# A minibinder for N-(5'-phosphoribosyl)anthranilate isomerase

The target is N-(5'-phosphoribosyl)anthranilate isomerase from Cyclobacteriaceae.

Target sequence: MILKVCGMADPENISGLTHINEVDWMGMIFYPPSGRYVPNFGQEPTFYKQLSIPKVGVFVNENTDEILKKVTDYGLSMVQLHGDESPELLKAIREKSNVKLIKVFRVGADWNWQTLEPYEALVDYFLFDTDGPSYGGTGHQFNWELLNNYPFKTSFLLSGGIAPEDTESLKNCFQKFPAMVGIDINSKFEISKGIKDLEKIKLFTAAIKDDVVSKKN

Starting binder: MSEEEEKEMRRARKENKKLMKRLRELEAILERAEKEGGGMSEEERERIEREIAKLEAPLASLAPILYSHL

Predicted starting complex, target first:
Amino acid sequence: MILKVCGMADPENISGLTHINEVDWMGMIFYPPSGRYVPNFGQEPTFYKQLSIPKVGVFVNENTDEILKKVTDYGLSMVQLHGDESPELLKAIREKSNVKLIKVFRVGADWNWQTLEPYEALVDYFLFDTDGPSYGGTGHQFNWELLNNYPFKTSFLLSGGIAPEDTESLKNCFQKFPAMVGIDINSKFEISKGIKDLEKIKLFTAAIKDDVVSKKN
Amino acid sequence: MSEEEEKEMRRARKENKKLMKRLRELEAILERAEKEGGGMSEEERERIEREIAKLEAPLASLAPILYSHL
Repeated sequence: MILKVCGMADPENISGLTHINEVDWMGMIFYPPSGRYVPNFGQEPTFYKQLSIPKVGVFVNENTDEILKKVTDYGLSMVQLHGDESPELLKAIREKSNVKLIKVFRVGADWNWQTLEPYEALVDYFLFDTDGPSYGGTGHQFNWELLNNYPFKTSFLLSGGIAPEDTESLKNCFQKFPAMVGIDINSKFEISKGIKDLEKIKLFTAAIKDDVVSKKN
Repeated sequence: MSEEEEKEMRRARKENKKLMKRLRELEAILERAEKEGGGMSEEERERIEREIAKLEAPLASLAPILYSHL
């Protein structure tokens, strides 16, 4: 199971995160209004670029040239498109870079999986953000029943309000859905915006990545 | 999140997608005119640029609703 930790920005916090071997991907937010906006943390791009951990740049409705500049300057392995980016934008990025593409969709009770069709050949991964409201009134951040109708082979990550207590539910979901390759964690693992609680992450990763379930074995 | 907040989020996402589609259409018109080396008057270009500028405030008003969790 891929473990992505998003919203990393602070250099000391990031240095500590890189010592947690079970963390696969680090997410870095390049949306200026965010309290997790990486440039606000005062480090030169080369600090991030030299890190060996795969880096995911998170963008909202940004233009291709700015995205590609961040890919180069920060050494991004992946670009996560979290807004209303068109298939044409994804095509433009693919024409100019080998960076992997993640397209985010907010999934809710009236979700239509066919919305993904124009993107499925363009992305390396989908990411389903389930932190939004759930029609049906359960209050759970994951509406697992929606995934029963996922019709594509394209790999996806689950995101949205994942908390330390969700380990068993996530392991069950990972075994149930062949296209699910990982999870994305952020706010429930923070001390403050952009500052992760590394001990909480270390305990969670140990629980979620035991040898029995980590590779759908 | 309340039922009212859920409806606001859905309306905001729908409106944002519509505005972004319009923005991309206008930008594509300018890009094609530039590549084809003319055929667009200064007045026509300025009109399109004004239409693009009109989209800025509506998009900015939706962003806090849509992306506050980032």

Nothing here has been measured: every structure and every effect on binding comes from a prediction model.

## The first helix and the C-terminal tail

We begin on the binder's first helix, with lysine in place of Glu6 and glutamate in place of Met9. Glu6 rests against the target's Pro133, and Met9 grazes the target's Arg106. Computed binding stays about level. Glu9 forms a salt bridge with Arg106, while Lys6 only brushes the target's Ser134. An exposed charge pair may gain little over contact with water. The starting design remains our template, the best so far.

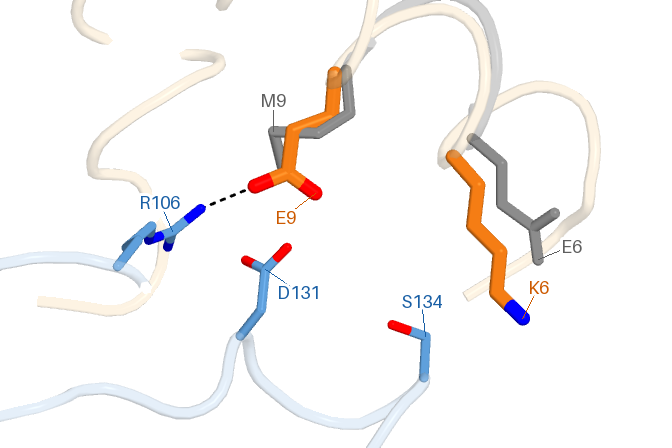
Lys6 and Glu9 near target Arg106, Asp131 and Ser134, with the template overlaid; old side chains are gray, new ones orange and target residues blue. Dashes in these pictures mark polar contacts in a single prediction; the description keeps to bonds found in a majority of the models.

Next comes arginine in place of Lys17, which has no steady contact, and threonine in place of Leu70. This last binder residue packs against target Tyr31 and His82, and its backbone hydrogen-bonds to target Ser34 and Arg36. The result is a predicted loss. The model cannot place this variant reliably. Threonine may be too short and polar for leucine's site, though Arg17 could also contribute.

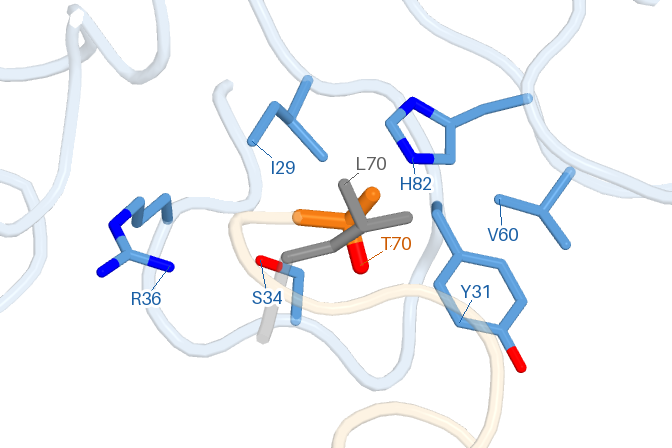
Threonine in place of Leu70, with target Ile29, Tyr31, Val60 and His82.

Now take glutamate in place of His69 and isoleucine in place of Leu70. His69 hydrogen-bonds to target His82 and Asp129, and through its backbone to target Arg36. Predicted affinity hardly moves. Glu69 finds new hydrogen bonds to target Ser187 and, through its backbone, Asn186, but sits near the like charge of target Asp131. Ile70 packs on target Ile29 and His82. Gains and costs may cancel, and the template stays.

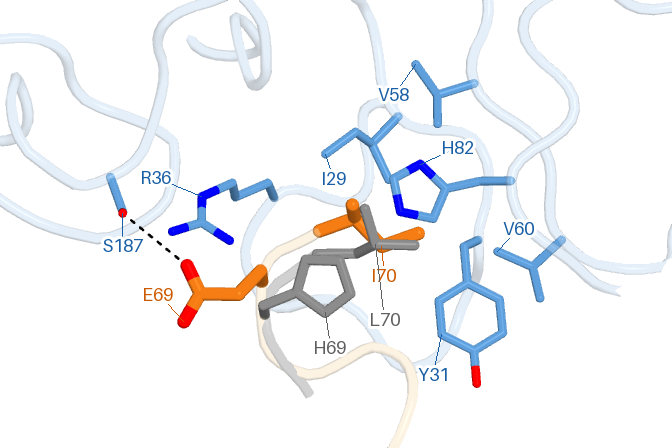
Glu69 and Ile70 among target Ile29, Arg36, His82 and Ser187.

The following variant has asparagine in place of Glu6, the neighbor of target Pro133, and tyrosine in place of His69, the partner of target His82 and Asp129. The modelled interaction is about as strong as before. Asn6 makes no lasting contact. Tyr69 keeps histidine's hydrogen bonds and packs on target His82, Arg106 and Asp129, so one polar ring seems able to stand in for another.

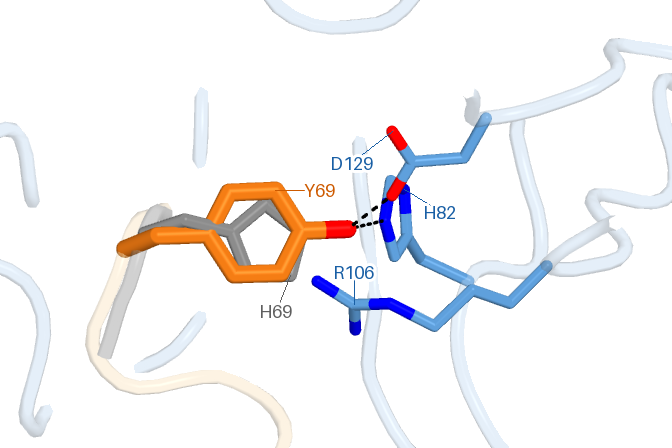
Tyrosine in place of His69, with target His82, Arg106 and Asp129.

What about phenylalanine in place of His69, along with valine in place of Asn16? Both old side chains make hydrogen bonds, Asn16 to the target's Asp84. Computed binding goes down, and no dependable pose emerges. Neither new side chain can hydrogen-bond, which may leave polar target groups without partners. We cannot tell which edit matters more.

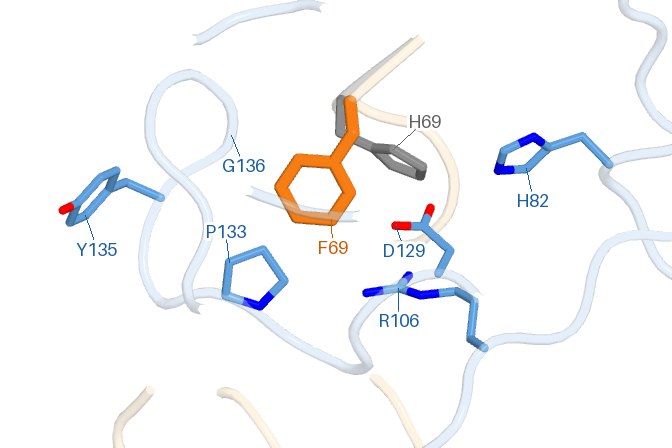
Phenylalanine in place of His69, near target His82, Arg106 and Asp129.

## Around the target's Tyr31 and His82

The binder's Tyr67, on its second helix, packs against target Tyr31, Val60, His82 and Gly83. Here we have glutamate in place of Tyr67, plus glutamine in place of Arg10, which only skims target Asp110. Predicted affinity is lower, with the binder's position left uncertain. A likely reason is that a small, charged side chain cannot replace a ring on this partly nonpolar surface.

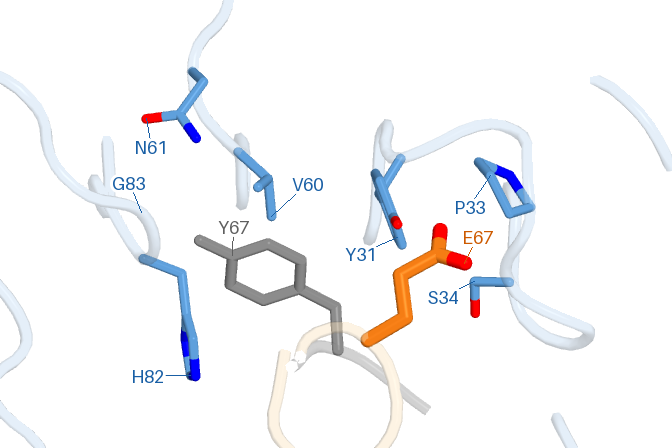
Glutamate in place of Tyr67, overlaid on the template's pose, with target Tyr31, Val60, His82 and Gly83.

Glutamate in place of Tyr67 appears again, now with lysine in place of Leu70. Both old residues lean on target Tyr31 and His82. The modelled interaction gets weaker, and again there is no trustworthy pose. Glu67 is the shared suspect, although it is never tested alone, and a charge at position 70 may add to the trouble.

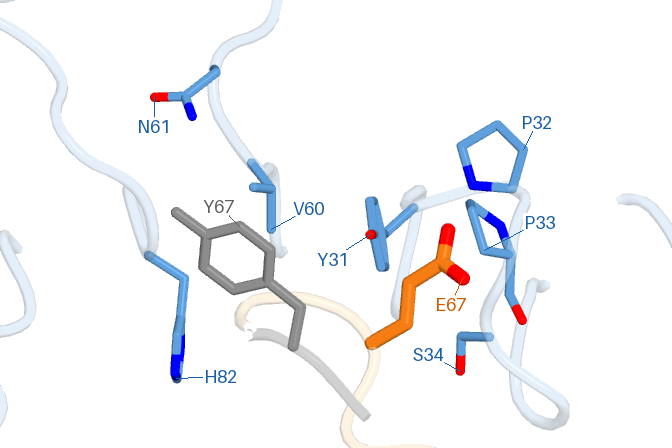
Glu67 overlaid on the template's pose, beside target Tyr31, Pro33, Val60 and His82.

We return to lysine in place of Glu6 and isoleucine in place of Leu70, this time together. The old residues touch target Pro133 and the target's Tyr31–His82 patch, respectively. There is no clear predicted gain or loss. Lys6 still rests on Pro133, and Ile70 keeps leucine's contacts while adding target Ile29. The binder's His69 loses its hydrogen bond to His82. Position 6 appears indifferent to charge.

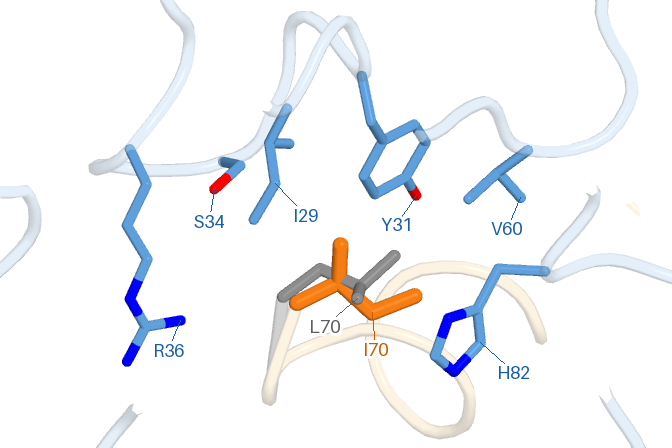
Isoleucine in place of Leu70, with target Ile29, Tyr31 and His82.

Another variant pairs isoleucine in place of Leu70, at that same patch, with glutamine in place of Lys7, which has no steady contact. Computed binding is essentially unchanged. Gln7 also stays clear of the target. Ile70 packs as in the previous variant, though the backbone bond to target Arg36 is missing, as is the bond from binder His69 to target His82. Leucine and isoleucine look interchangeable here, and we still hold the original template.

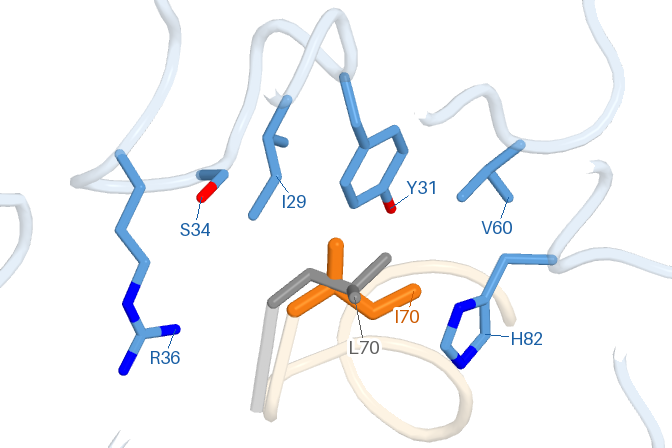
Ile70 with target Ile29, Tyr31, Ser34, Arg36 and His82.

Now consider tryptophan in place of Tyr67, the ring on target Tyr31, Val60, His82 and Gly83, with glutamate in place of Ala60, which has no stable partner. Computed binding goes up, and both edits enter the template. Trp67 packs on target Tyr31, Val60, Gly83 and Asp84, and hydrogen-bonds to the backbone of His82. The backbone of binder Ala63 gains a bond to Tyr31, while binder His69 loses its bonds to target His82 and Asp129.

Tryptophan's broad ring and hydrogen-bond donor plausibly suit a site that mixes nonpolar surface with exposed backbone. Glu60 makes no steady contact, but its contribution is not tested separately.

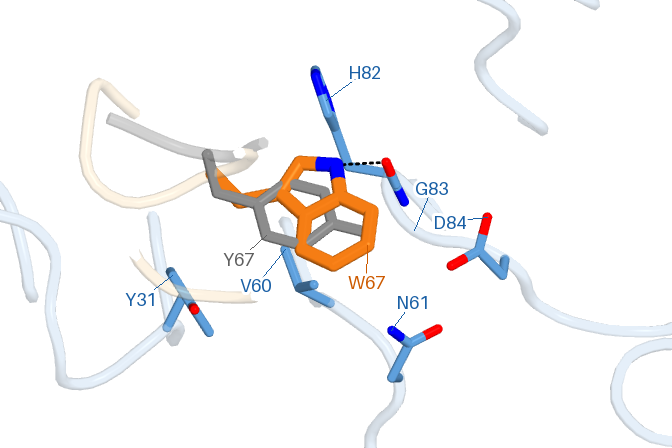
Tryptophan in place of Tyr67, among target Tyr31, Val60, His82, Gly83 and Asp84.

## The target's Pro32–Pro33 loop and the binder's tail

On this template we try methionine in place of Glu27 and isoleucine in place of Leu66. Neither old residue holds a steady contact. Predicted affinity stays much the same, so the edits are not kept. Met27 packs on target Pro32, and Ile66 just reaches target Arg106. The binder also shifts: its Arg13 leaves target Arg106 for a salt bridge with target Asp84, and its Asn16 and Met20 meet target Tyr31. These contacts look favorable and do not explain the flat result.

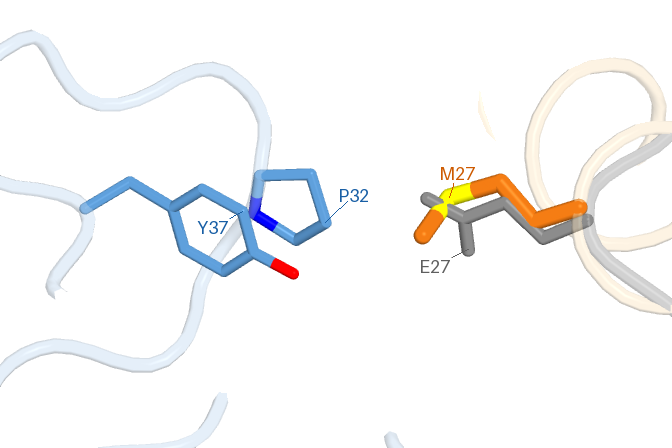
Methionine in place of Glu27, near target Pro32 and Tyr37, with the template overlaid.

Back at the tail, we have glycine in place of Ser68 and glutamate in place of His69. Ser68 lightly touches target Tyr31 and the stretch from Pro33 to Gly35, while His69 has only its backbone bond to target Arg36. This brings a large predicted gain, and the variant becomes the template.

The pose shifts, with Gly68 now grazing target Arg106 and Asp129. Glu69 hydrogen-bonds to target Ser187 and, through its backbone, Asn186, despite the nearby negative charge of target Asp131. Binder Arg13 trades its like-charged neighbor, target Arg106, for target Asp84, and binder Asn16 bonds to target Tyr31. Glu69 came with no gain earlier, so it may need Trp67 or the backbone freedom of Gly68 to settle well.

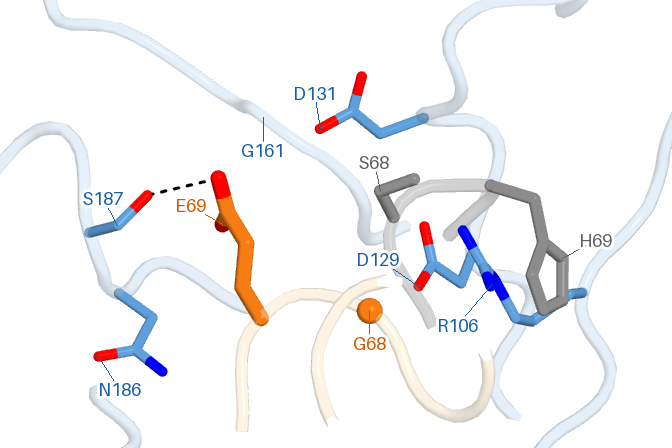
Gly68 and Glu69 with target Arg106, Asp129, Asn186 and Ser187, the previous template overlaid.

The next variant carries tyrosine in place of Met20 and aspartate in place of Leu70. Met20 now packs on target Tyr31 and Pro33, and Leu70 on target Ile29, Tyr31 and His82. The modelled interaction gets much weaker. Tyr20 still packs on Tyr31 and hydrogen-bonds to target Glu62, but Asp70 has no steady contact. The binder moves, losing the backbone bonds from its Ile65 and Leu66 to target Arg106. Loss of the nonpolar anchor is the likelier cause, in keeping with the threonine and lysine variants at position 70.

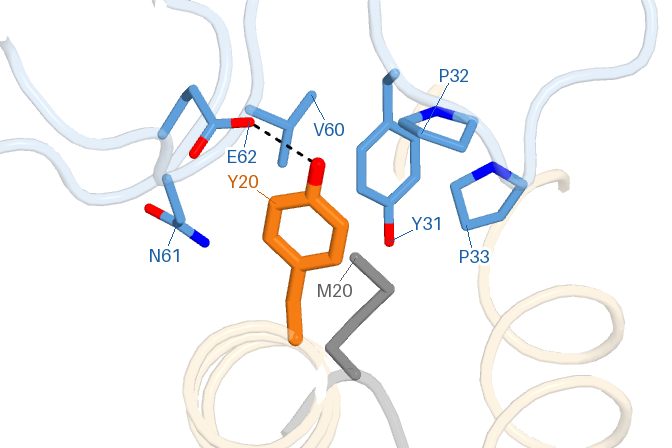
Tyrosine in place of Met20, with target Tyr31, Pro32, Pro33 and Glu62.

We revisit methionine in place of Glu27 and isoleucine in place of Leu66. Glu27 still has no partner, while Leu66 now bonds through its backbone to target Arg106. This time predicted affinity is higher, and both edits are carried forward. Met27 packs on target Pro32, and Ile66 keeps the backbone bond. Elsewhere, binder Leu23 meets target Pro33, binder Arg24 bonds to the backbone of target Val60, and binder Glu60 forms a salt bridge with target Lys193. The same pair made little difference before, so its value seems to depend on the rearranged tail.

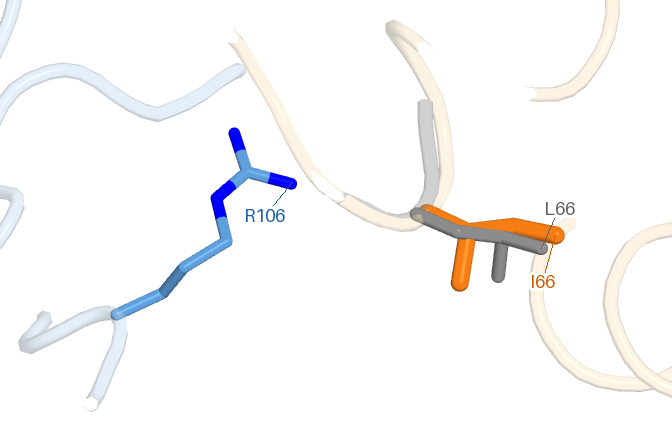
Isoleucine in place of Leu66, beside target Arg106.

Then there is methionine in place of Leu59, which packs on target Pro33, and leucine in place of Ile65, whose backbone bonds to target Arg106. Computed binding goes down, and the template stays. Both contacts survive, and binder Met20 even adds one with target Pro32. The contacts offer no explanation for the drop.

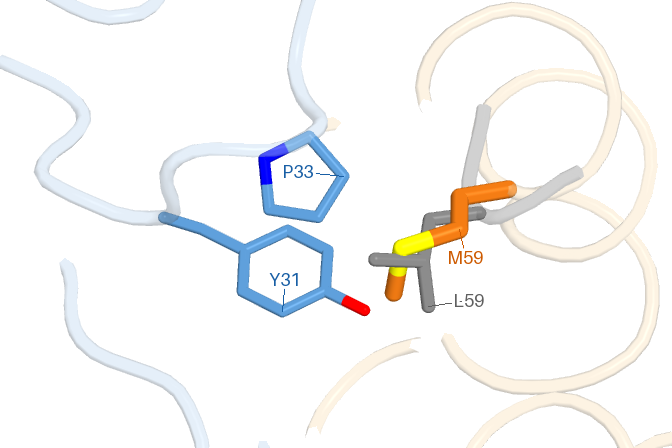
Methionine in place of Leu59, with target Tyr31 and Pro33.

## The whole interface

The best design is that last template, carrying Met27, Glu60, Ile66, Trp67, Gly68 and Glu69. Its interface is confidently modelled, and its predicted affinity is far higher than the starting binder's.

Final binder: MSEEEEKEMRRARKENKKLMKRLRELMAILERAEKEGGGMSEEERERIEREIAKLEAPLESLAPIIWGEL

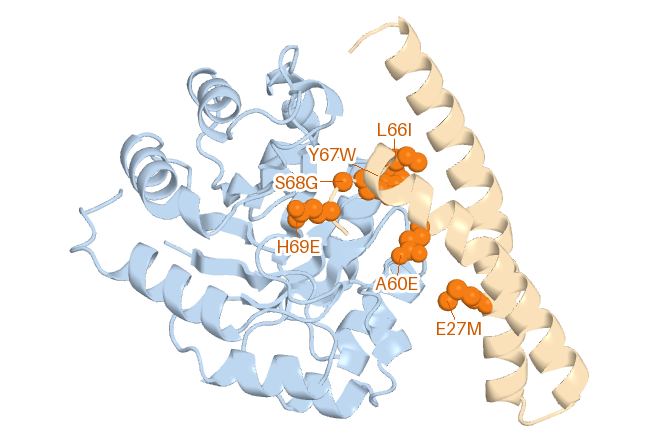
The final complex, with the target pale blue, the binder pale orange and side chains that differ from the start as orange spheres.

So what does this target want? The predictions favor a large aromatic at binder position 67, best of those tried a tryptophan, against target Tyr31, Val60 and the His82–Asp84 loop. At position 70 they favor a branched nonpolar side chain, packed by target Ile29, Tyr31 and His82. Between these anchors, the preferred pair is glycine at 68 and glutamate at 69, the latter reaching target Ser187.

Around this core, the favored model covers target Pro32 and Pro33 with the binder's nonpolar Met20, Leu23, Met27 and Leu59. Binder Arg13, Arg24 and Glu60 pair with target Asp84, Glu62 and Lys193, respectively. Binder Asn16 bonds to target Tyr31, and the backbone at binder positions 65 and 66 holds target Arg106.

The predictions argue against glutamate at 67, against polar or charged side chains at 70, and against exchanging Leu59 and Ile65 together, even for similar residues. Edits at positions 6, 7 and 9 appear to offer little.